# A nanobody against a UPF0102 protein

The starting design was a nanobody that, when modelled, found no settled position on its target, the UPF0102 protein UW94_C0012G0019 from the Parcubacteria group. All structures and binding effects described here were computed, not measured.

Target sequence: MGRRTSGGMSFFGFKTRLKSQPSNAGKLGEERAKDYLQNKGMKLVARNFGCRWGELDLIMRDDETLVIVEVRVRSSAEYGLAHETVNHKKQLKIIKATKFYIQQENWWGDVRFDVVAVVPTGEDKFSIEHIKDAFSA

Starting nanobody: QVQLQESGGGLVQAGGSLRLSCAASGNTSGIKAMGWYRQAPGKEREFVAGILIGFTFYADSVKGRFTISRDNAKNTVYLQMNSLKPEDTAVYYCAALDGKTRVLYWGQGTQVTVSS

The two are predicted to dock like this:
């Protein structure tokens, strides 16, 4: 919540600055992750779902399982880590947002949390690592 | 095709505790959500608590007093009821939802009576 420059008035004439957009690599990486998962037979349900508790990058279906996918874009210098991980605070945010999403959508089937790491390897080329069941609720 | 068997009900004094159990048997492979409802005399059946995977859900009237948990190896869900009040008196029903077929299964109920 913004601080006011004048006493009791918070009119949005001084609106928050436009949020910076993710980098082009971030947007492209998320798109590549989506394409990769679709090519493996998963269906896109929603993307960029946001609520006050957190954000969900990709929401997919793998048959009867709802799959919450966290997309991580890494530089080639970071590539080579054996496993991509999501820190505990981020996991908690994803889990809270998922709880809200499944209540809103009345989803009572299986739910899985995956990580997709995307590494640009050249012009318009990417290396993708998909980690199924990366963490649990 | 799925059978639910409740146990653990009974008579308890206000402030006391009870633990309800519900064992699921039969073709349970599609059961992802399980939970508890209750029905007091003259009232409609109301949601109490539910569990889906690791997500737990509670009615406002029981938050902080009741805890739902699940033993997947035994296909059993538990309801730990603490700080019981006379208004918790009801028949408690176990419910299970097959996430694939969307068939809802009910147990026969177990009576919980909280005396003042």
């Amino acid at each position: 919540m913004g601080r006011r420059t004048s006493g009791g008035m918070s009119f949005f004439g001084f609106k928050t600055r436009l949020k910076s957009q993710p980098s082009n690599a971030g947007k492209l990486g998320e798109e590549r992750a989506k394409d990769y998962l679709q090519n493996k037979g998963m269906k896109l349900v929603a993307r960029n779902f946001g609520c006050r508790w957190g954000e969900l990058d990709l929401i997919m279906r793998d048959d009867e399982t709802l799959v919450i996918v966290e997309v991580r874009v890494r530089s080639s210098a970071e590539y080579g880590l054996a496993h991509e991980t999501v820190n505990h605070k981020k996991q908690l945010k994803i889990i809270k947002a998922t709880k809200f999403y499944i209540q809103q959508e009345n989803w009572w089937g299986d739910v899985r949390f995956d990580v997709v790491a995307v590494v640009p390897t050249g012009e318009d080329k990417f290396s993708i690592e998909h980690i199924k069941d990366a963490f649990s609720a | 095709q799925v059978q639910l068997q409740e146990s653990g009900g009974g008579l308890v004094q206000a402030g006391g505790s009870l633990r309800l159990s519900c064992a699921a048997s039969g073709n349970t492979s599609g059961i992802k959500a399980m939970g508890w409802y209750r029905q007091a005399p003259g009232k409609e059946r109301e949601f109490v608590a539910g569990i889906l995977i690791g997500f737990t859900f509670y009615a406002d009237s029981v938050k902080g007093r009741f805890t739902i948990s699940r033993d997947n190896a035994k296909n059993t869900v538990y309801l730990q009821m603490n700080s019981l009040k006379p208004e918790d008196t009801a028949v408690y029903y176990c419910a299970a939802l097959d996430g694939k077929t969307r068939v809802l299964y009910w147990g026969q109920g177990t009576q919980v009576t909280v005396s003042s």

Residues are numbered sequentially along each chain, not by an antibody scheme. Each mutant was made from and compared with the best design so far, called the baseline.

## 1. L52W/F55Q/F57W

These changes fell in the binder's CDR2 loop, where Leu52, Phe55 and Phe57 had no assignable partners. The mutant was expected to be a weaker binder and was set aside. Its placement also remained uncertain, so no contact explained the decline.

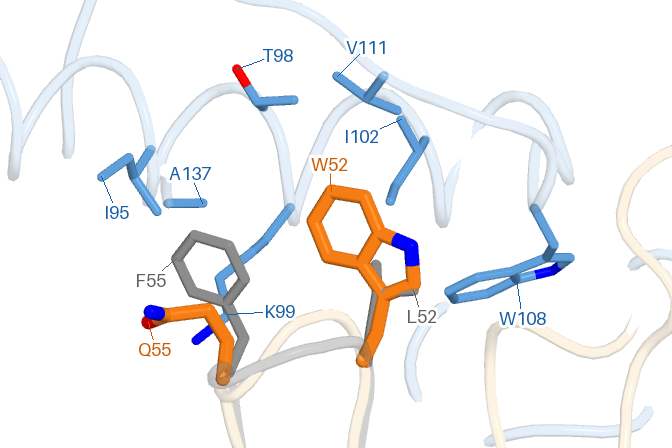
F55Q and L52W near target Ile95, Ile102 and Trp108, with the old binder laid onto the new pose (old side chains gray, new ones orange, target residues blue). In every panel, a dashed line is a polar contact in that particular model; the description keeps to bonds found in a majority of the models.

## 2. A33R/T56Y/F57W

Larger side chains replaced binder Ala33, Thr56 and Phe57, none of which had established contacts. Computed binding went down, and the starting design stayed the baseline. Again there was no reliable pose from which to read a cause.

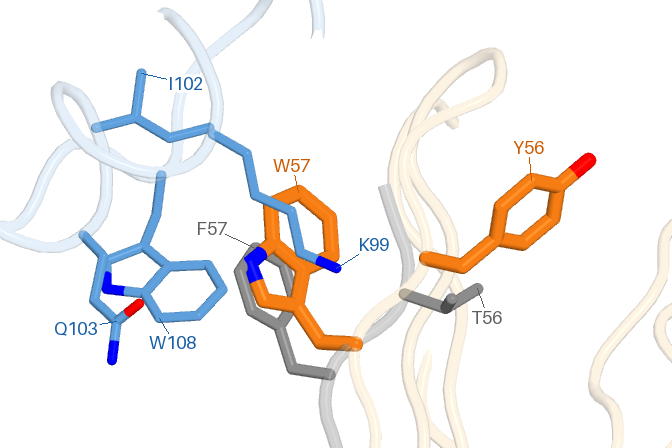
F57W and T56Y with target Lys99, Ile102, Gln103 and Trp108.

## 3. K32R/G50R/L97G/G99A

This mutant altered all three CDRs, at positions still without defined partners. It was predicted to stabilize the complex greatly and became the baseline.

A definite pose emerged. Binder Arg32 formed a salt bridge with target Asp110 and lay against Gly109, while binder Arg50 hydrogen-bonded to target Asn106 and rested on Trp108. Binder Gly97 grazed that tryptophan, and binder Ala99 brushed target Glu64 and Gly109. The arginines plausibly supplied polar anchors while removing the leucine made room for the indole ring, although no change was tested alone.

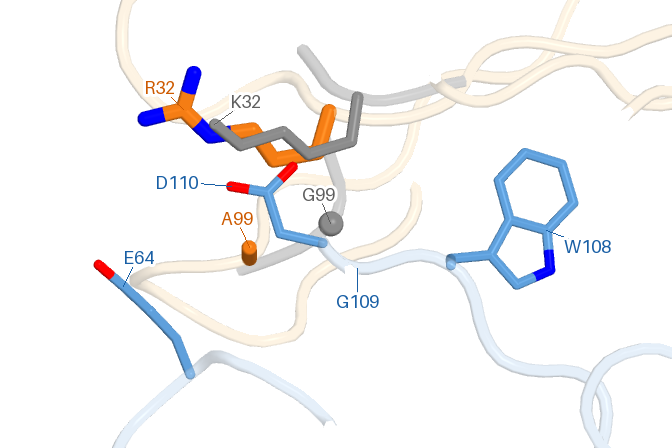
K32R and G99A with target Glu64, Trp108, Gly109 and Asp110.

## 4. A33I/L52H/F57D/A96Q

Binder Ala33 had rested on target Trp108, which binder Ala96 grazed. Binder Leu52 had skimmed target Ile102, Trp107, Gly109 and Val111, and binder Phe57 had covered Lys99, Ile102 and Gln103 of a target helix. Computed binding fell sharply. The pose became uncertain, perhaps because the tryptophan was crowded and a carboxylate replaced a ring on the helix.

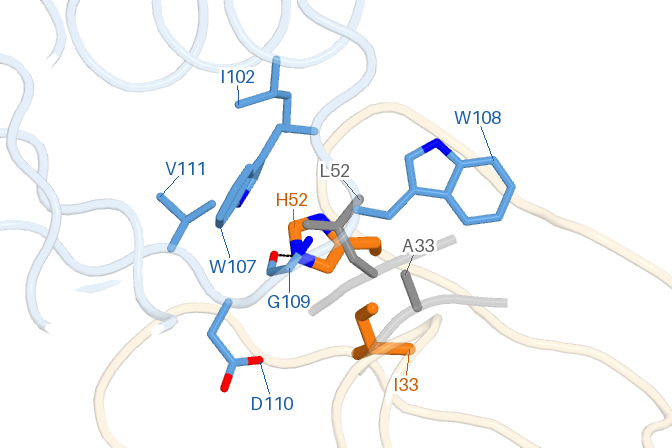
L52H and A33I with target Ile102, Trp107, Trp108 and Val111.

## 5. G35L/F55A/T56P/R102Y

Binder Phe55 had occupied a largely nonpolar target patch formed by Ile95, Thr98, Lys99, Ile102, Val111, Phe113 and Ala137. Binder Thr56 had made a backbone hydrogen bond to target Lys99, while binder Gly35 and Arg102 lay near target Trp108 and Arg61, respectively. The changes were predicted to destabilize the complex severely. No clear pose remained, and lost packing or a proline-distorted backbone may have outweighed any relief of charge repulsion.

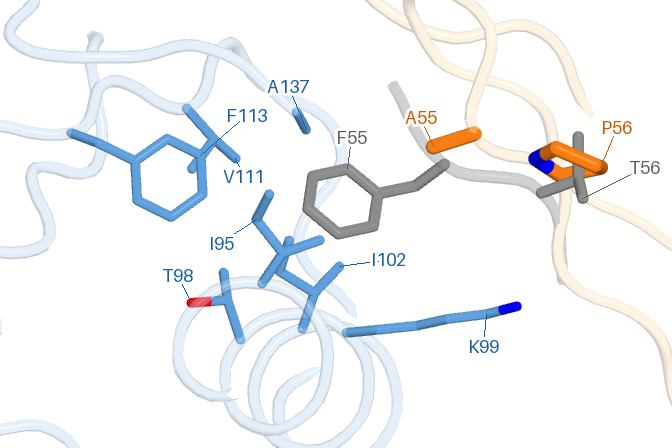
F55A and T56P laid onto the earlier pose, with target Ile95, Lys99, Ile102 and Phe113.

## 6. Y58N/A95L/K100H

Binder Tyr58 had lacked a steady partner, binder Ala95 had touched target Trp108, and binder Lys100 had just reached target Glu64. A weaker binder was predicted, so the baseline stood.

The new His100 hydrogen-bonded to the glutamate and Leu95 still met the tryptophan, but the binder's framework Tyr37 lost its contact with that ring. The larger leucine may have disturbed the fit, costing more than the hydrogen bond returned.

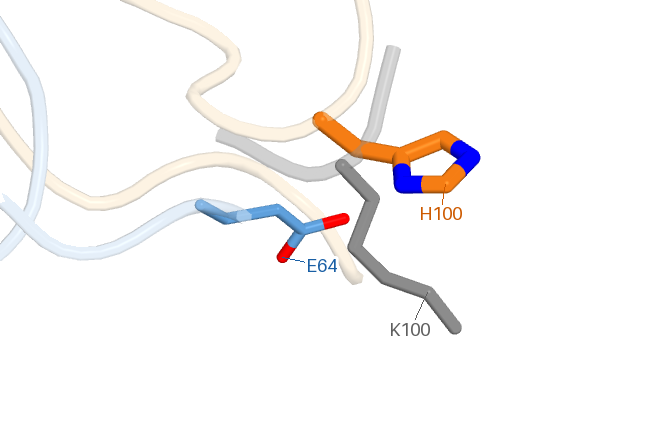
K100H with target Glu64.

## 7. G35N/L52N/F57Y/A95Y

Binder Gly35 and Ala95 had bordered target Trp108, while binder Leu52 and Phe57 shared target Ile102. Computed binding dropped steeply. The nanobody could no longer be placed reliably, possibly because larger residues filled the space the tryptophan needed.

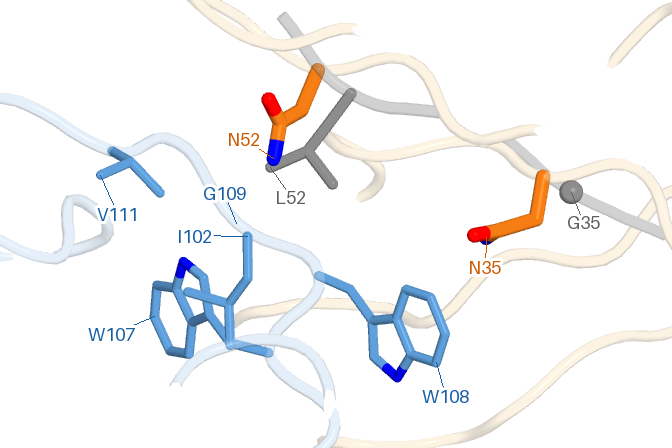
L52N and G35N with target Ile102, Trp107, Trp108 and Val111.

## 8. R50V/L52I/F55V

Beta-branched residues replaced binder Arg50, the partner of target Asn106 and Trp108, and binder Leu52 and Phe55, both near target Ile102 and Val111. The mutant was expected to be a much weaker binder. It had no dependable pose, and the short valines may have lacked the reach of the residues they replaced.

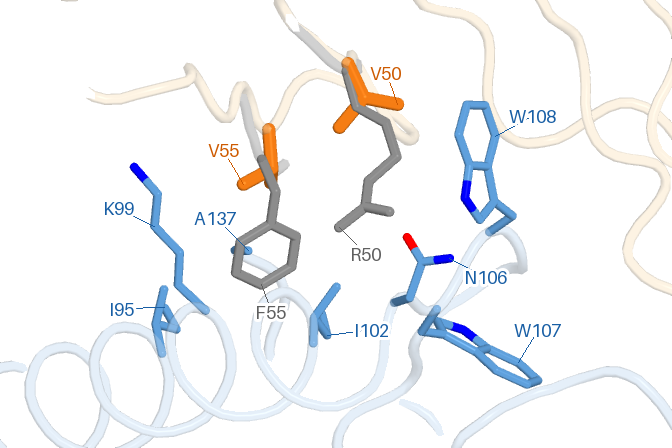
F55V and R50V laid onto the earlier pose, with target Ile95, Ile102, Asn106 and Trp108.

## 9. R32N/L52N/G54D

Binder Arg32 had paired with target Asp110, while binder Leu52 and Gly54 lightly met the target around Val111 and Ala137. Strong destabilization of the complex was predicted. The pose was lost, plausibly because neutral asparagine could not keep the salt bridge and polar groups arrived beside nonpolar surface.

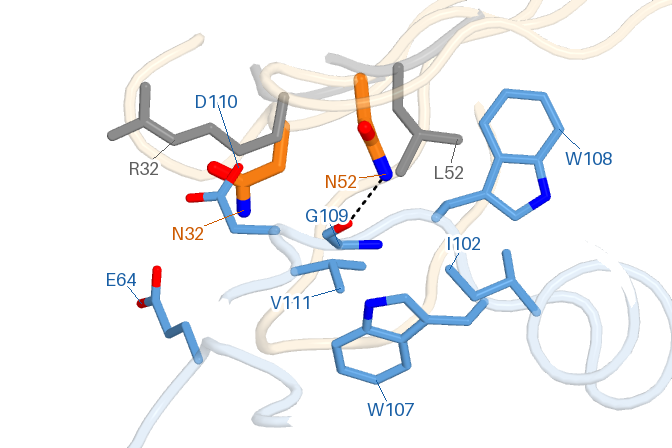
R32N and L52N with target Glu64, Ile102, Asp110 and Val111.

## 10. R32M/M34H/G54R/F55Y

Here the binder's salt-bridging Arg32 and patch-filling Phe55 changed along with its Met34 and Gly54, light contacts of target Trp108 and Ala137, respectively. Computed binding went far down. With no settled interface to inspect, the missing charge pair and added bulk in CDR2 remained only likely causes.

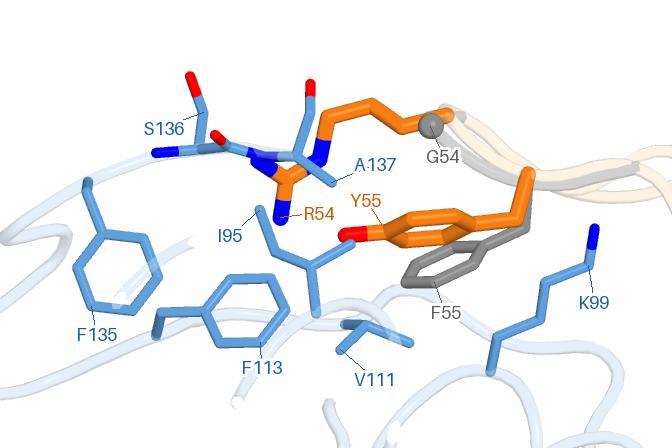
F55Y and G54R laid onto the earlier pose, with target Ile95, Phe113, Phe135 and Ala137.

## 11. A33V/L52M/K100Y

Binder Ala33 had sat against target Trp108, with binder Leu52 just touching the target around Trp107 and binder Lys100 grazing target Glu64. A far weaker binder was expected. No pose held, and as with isoleucine in mutant 4, branching at position 33 may have crowded the neighboring indole.

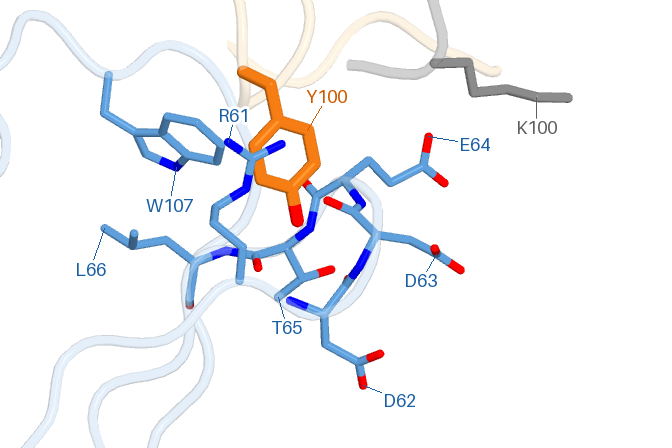
K100Y laid onto the earlier pose, with target Arg61, Glu64 and Trp107.

## 12. R32K/F55I/G97L/A99P

Binder Arg32 and Gly97, neighbors of target Asp110 and Trp108 respectively, reverted to their starting identities. Binder Phe55 in the nonpolar patch and binder Ala99 near target Glu64 also changed. The set was predicted to destabilize the complex greatly. Placement became uncertain again, consistent with undoing part of mutant 3, though the isoleucine or proline could also have contributed.

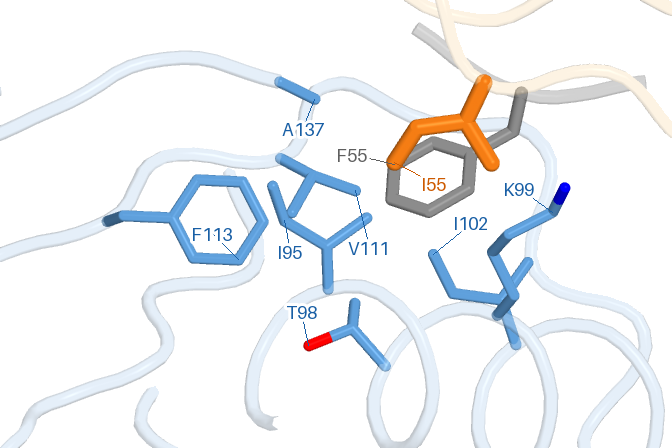
F55I with target Ile95, Ile102, Val111 and Phe113.

## 13. F55Y/F57Y/Y58W/L104N

Binder Phe55 and Phe57 had lain along the target helix, binder Leu104 had leaned on target Trp108, and binder Tyr58 had no lasting contact. Computed binding declined heavily. The pose was unresolved, perhaps because the new hydroxyls were costly to bury and the tryptophan lost a nonpolar neighbor.

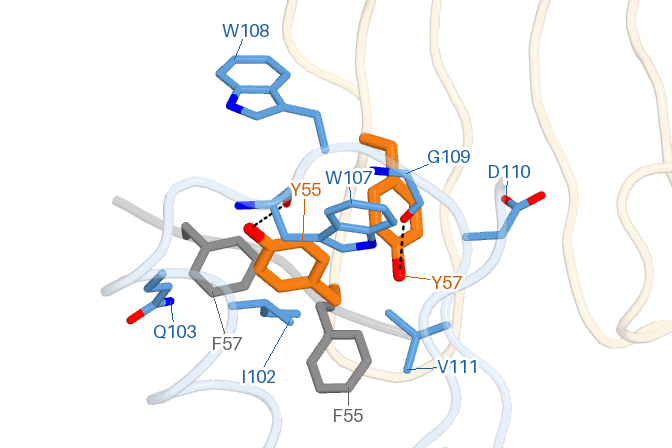
F55Y and F57Y with target Ile102, Gln103, Trp107 and Trp108.

## 14. G54V/F55W/R102D/L104W

Binder Gly54 and Phe55 had met the nonpolar patch, binder Leu104 had touched target Trp108, and binder Arg102 had lain near target Arg61. The mutant was expected to bind much more weakly. No trustworthy pose survived, suggesting that any benefit of the charge reversal could not offset the extra bulk.

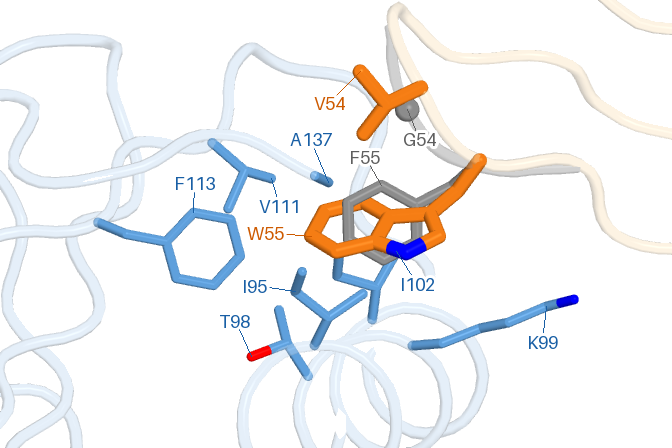
F55W and G54V laid onto the earlier pose, with target Ile95, Ile102, Phe113 and Ala137.

## 15. R50H/F55D/Y58L/R102S

Binder Arg50 had hydrogen-bonded to target Asn106, and binder Phe55 had filled the patch. The binder's unengaged Tyr58 and its Arg102, near target Arg61, changed with them. Computed binding plunged. The nanobody had no definite position, and an aspartate was probably hard to accommodate among the patch's hydrocarbon groups.

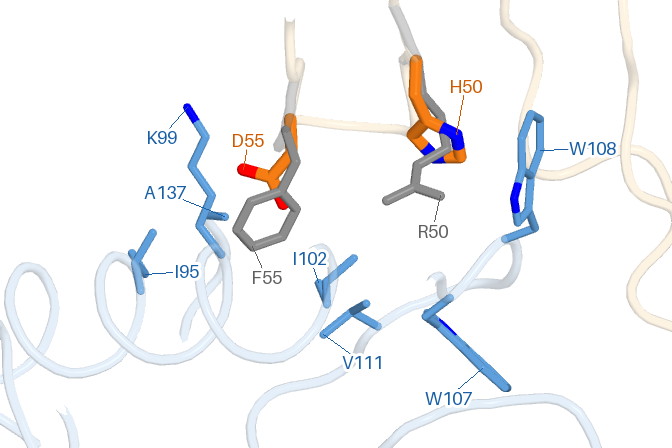
F55D and R50H laid onto the earlier pose, with target Ile95, Ile102, Trp107 and Trp108.

## 16. R50L/I53S/F55L

Binder Arg50 had engaged target Asn106 and Trp108, binder Ile53 had no steady partner, and binder Phe55 had spanned the patch. These changes were predicted to stabilize the complex, and the mutant became the baseline.

The pose shifted. Binder Ser53 hydrogen-bonded to the backbone of target Val111, binder Leu55 met target Lys99, Val111 and Ala137, and binder Leu50 reached target Phe11 and Phe12. Binder Leu52 settled against target Trp107 and Trp108, while binder Tyr37 and Ala95 lost contact with the latter. The serine's bond to a target strand may have helped, but its share could not be separated from the repacking.

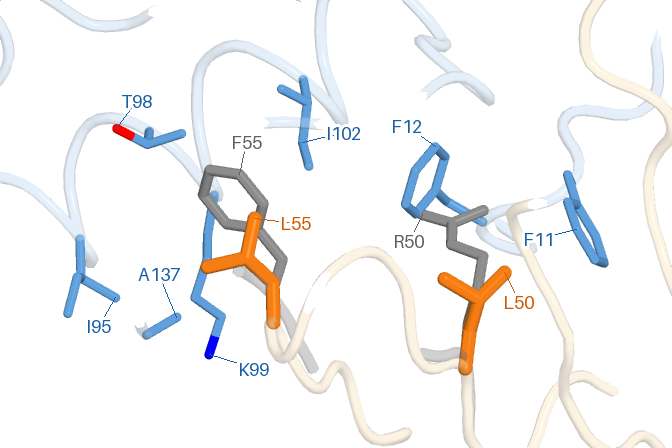
F55L and R50L with target Phe11, Phe12, Lys99 and Ala137, the old binder laid onto the new pose.

## 17. L52D/G54D/L55F

Binder Leu52 had rested on target Trp107 and Trp108, binder Gly54 had grazed target Ala137, and binder Leu55 had sat in the patch. A much weaker binder was predicted, and the baseline was kept. The pose became indefinite. Since phenylalanine at position 55 had been accommodated earlier, the aspartates facing nonpolar surface were the likelier cause.

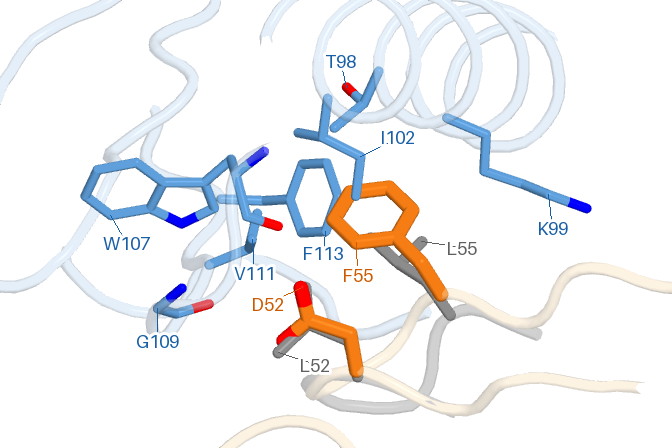
L52D and L55F laid onto the earlier pose, with target Lys99, Ile102, Trp107 and Val111.

## 18. M34N/L50R/A96P

Binder Leu50 had lain against target Phe11 and Phe12, with binder Met34 and Ala96 brushing the former. Computed binding went up, and the changes were kept.

The pose moved again. Binder Arg50 recovered its hydrogen bond to target Asn106 and its contact with target Trp108, which binder Tyr37 rejoined and the new Asn34 and Pro96 lightly touched. Binder Arg32 gained a salt bridge to target Glu64, and binder Leu52 traded target Trp108 for Ile102. The gain probably came from combining the earlier hold on the tryptophan with the revised CDR2, though no single change was isolated.

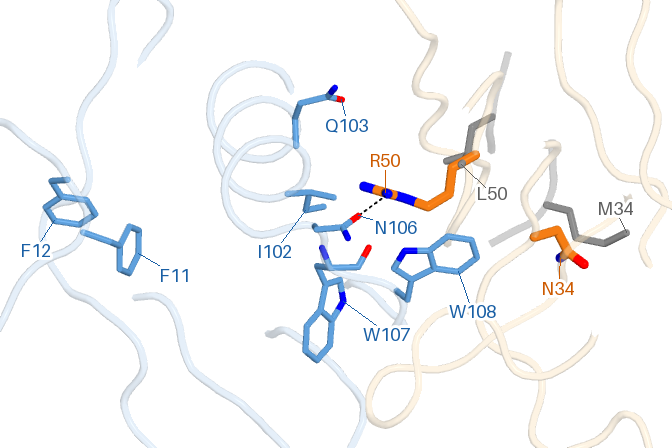
L50R and M34N with target Phe11, Phe12, Asn106 and Trp108.

## The resulting design

Mutant 18 was the best overall and was expected to be a far stronger binder than the start. It carried K32R/M34N/G50R/I53S/F55L/A96P/L97G/G99A, and its interface was modelled with confidence.

Final nanobody: QVQLQESGGGLVQAGGSLRLSCAASGNTSGIRANGWYRQAPGKEREFVARILSGLTFYADSVKGRFTISRDNAKNTVYLQMNSLKPEDTAVYYCAPGDAKTRVLYWGQGTQVTVSS

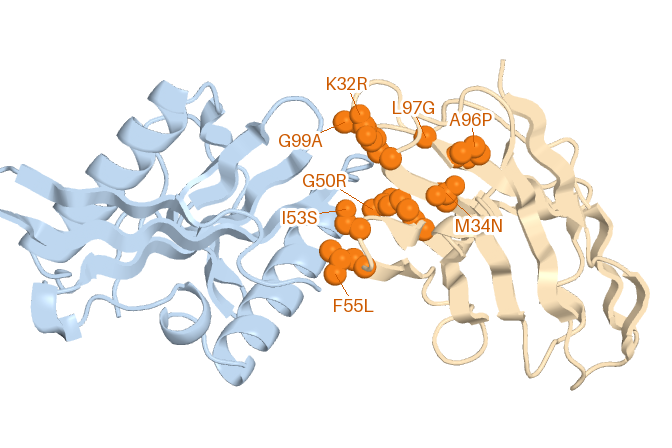
The whole final complex, with the target pale blue, the binder pale orange and side chains differing from the start as orange spheres.

The predictions favored a binder that surrounded target Trp108, here with its own Ala33, Tyr37, Arg50, Arg102 and Val103, while keeping positions 35, 95 and 97 small. They also favored polar anchors nearby: binder Arg32 for target Glu64 and Asp110, binder Arg50 and Arg102 for target Asn106, and binder Ser53 for the backbone of target Val111. Toward target Lys99, Ile102 and Val111, they preferred the binder's nonpolar Leu52, Leu55 and Phe57, supported by a backbone hydrogen bond at its Thr56.

The predictions disfavored mutants that enlarged binder Ala33, Gly35, Gly54 or Ala95, replaced its Arg32, Leu52 or Phe57, or put aspartate on the nonpolar face of CDR2. Because changes always came in groups, each of these preferences remained an inference about combinations.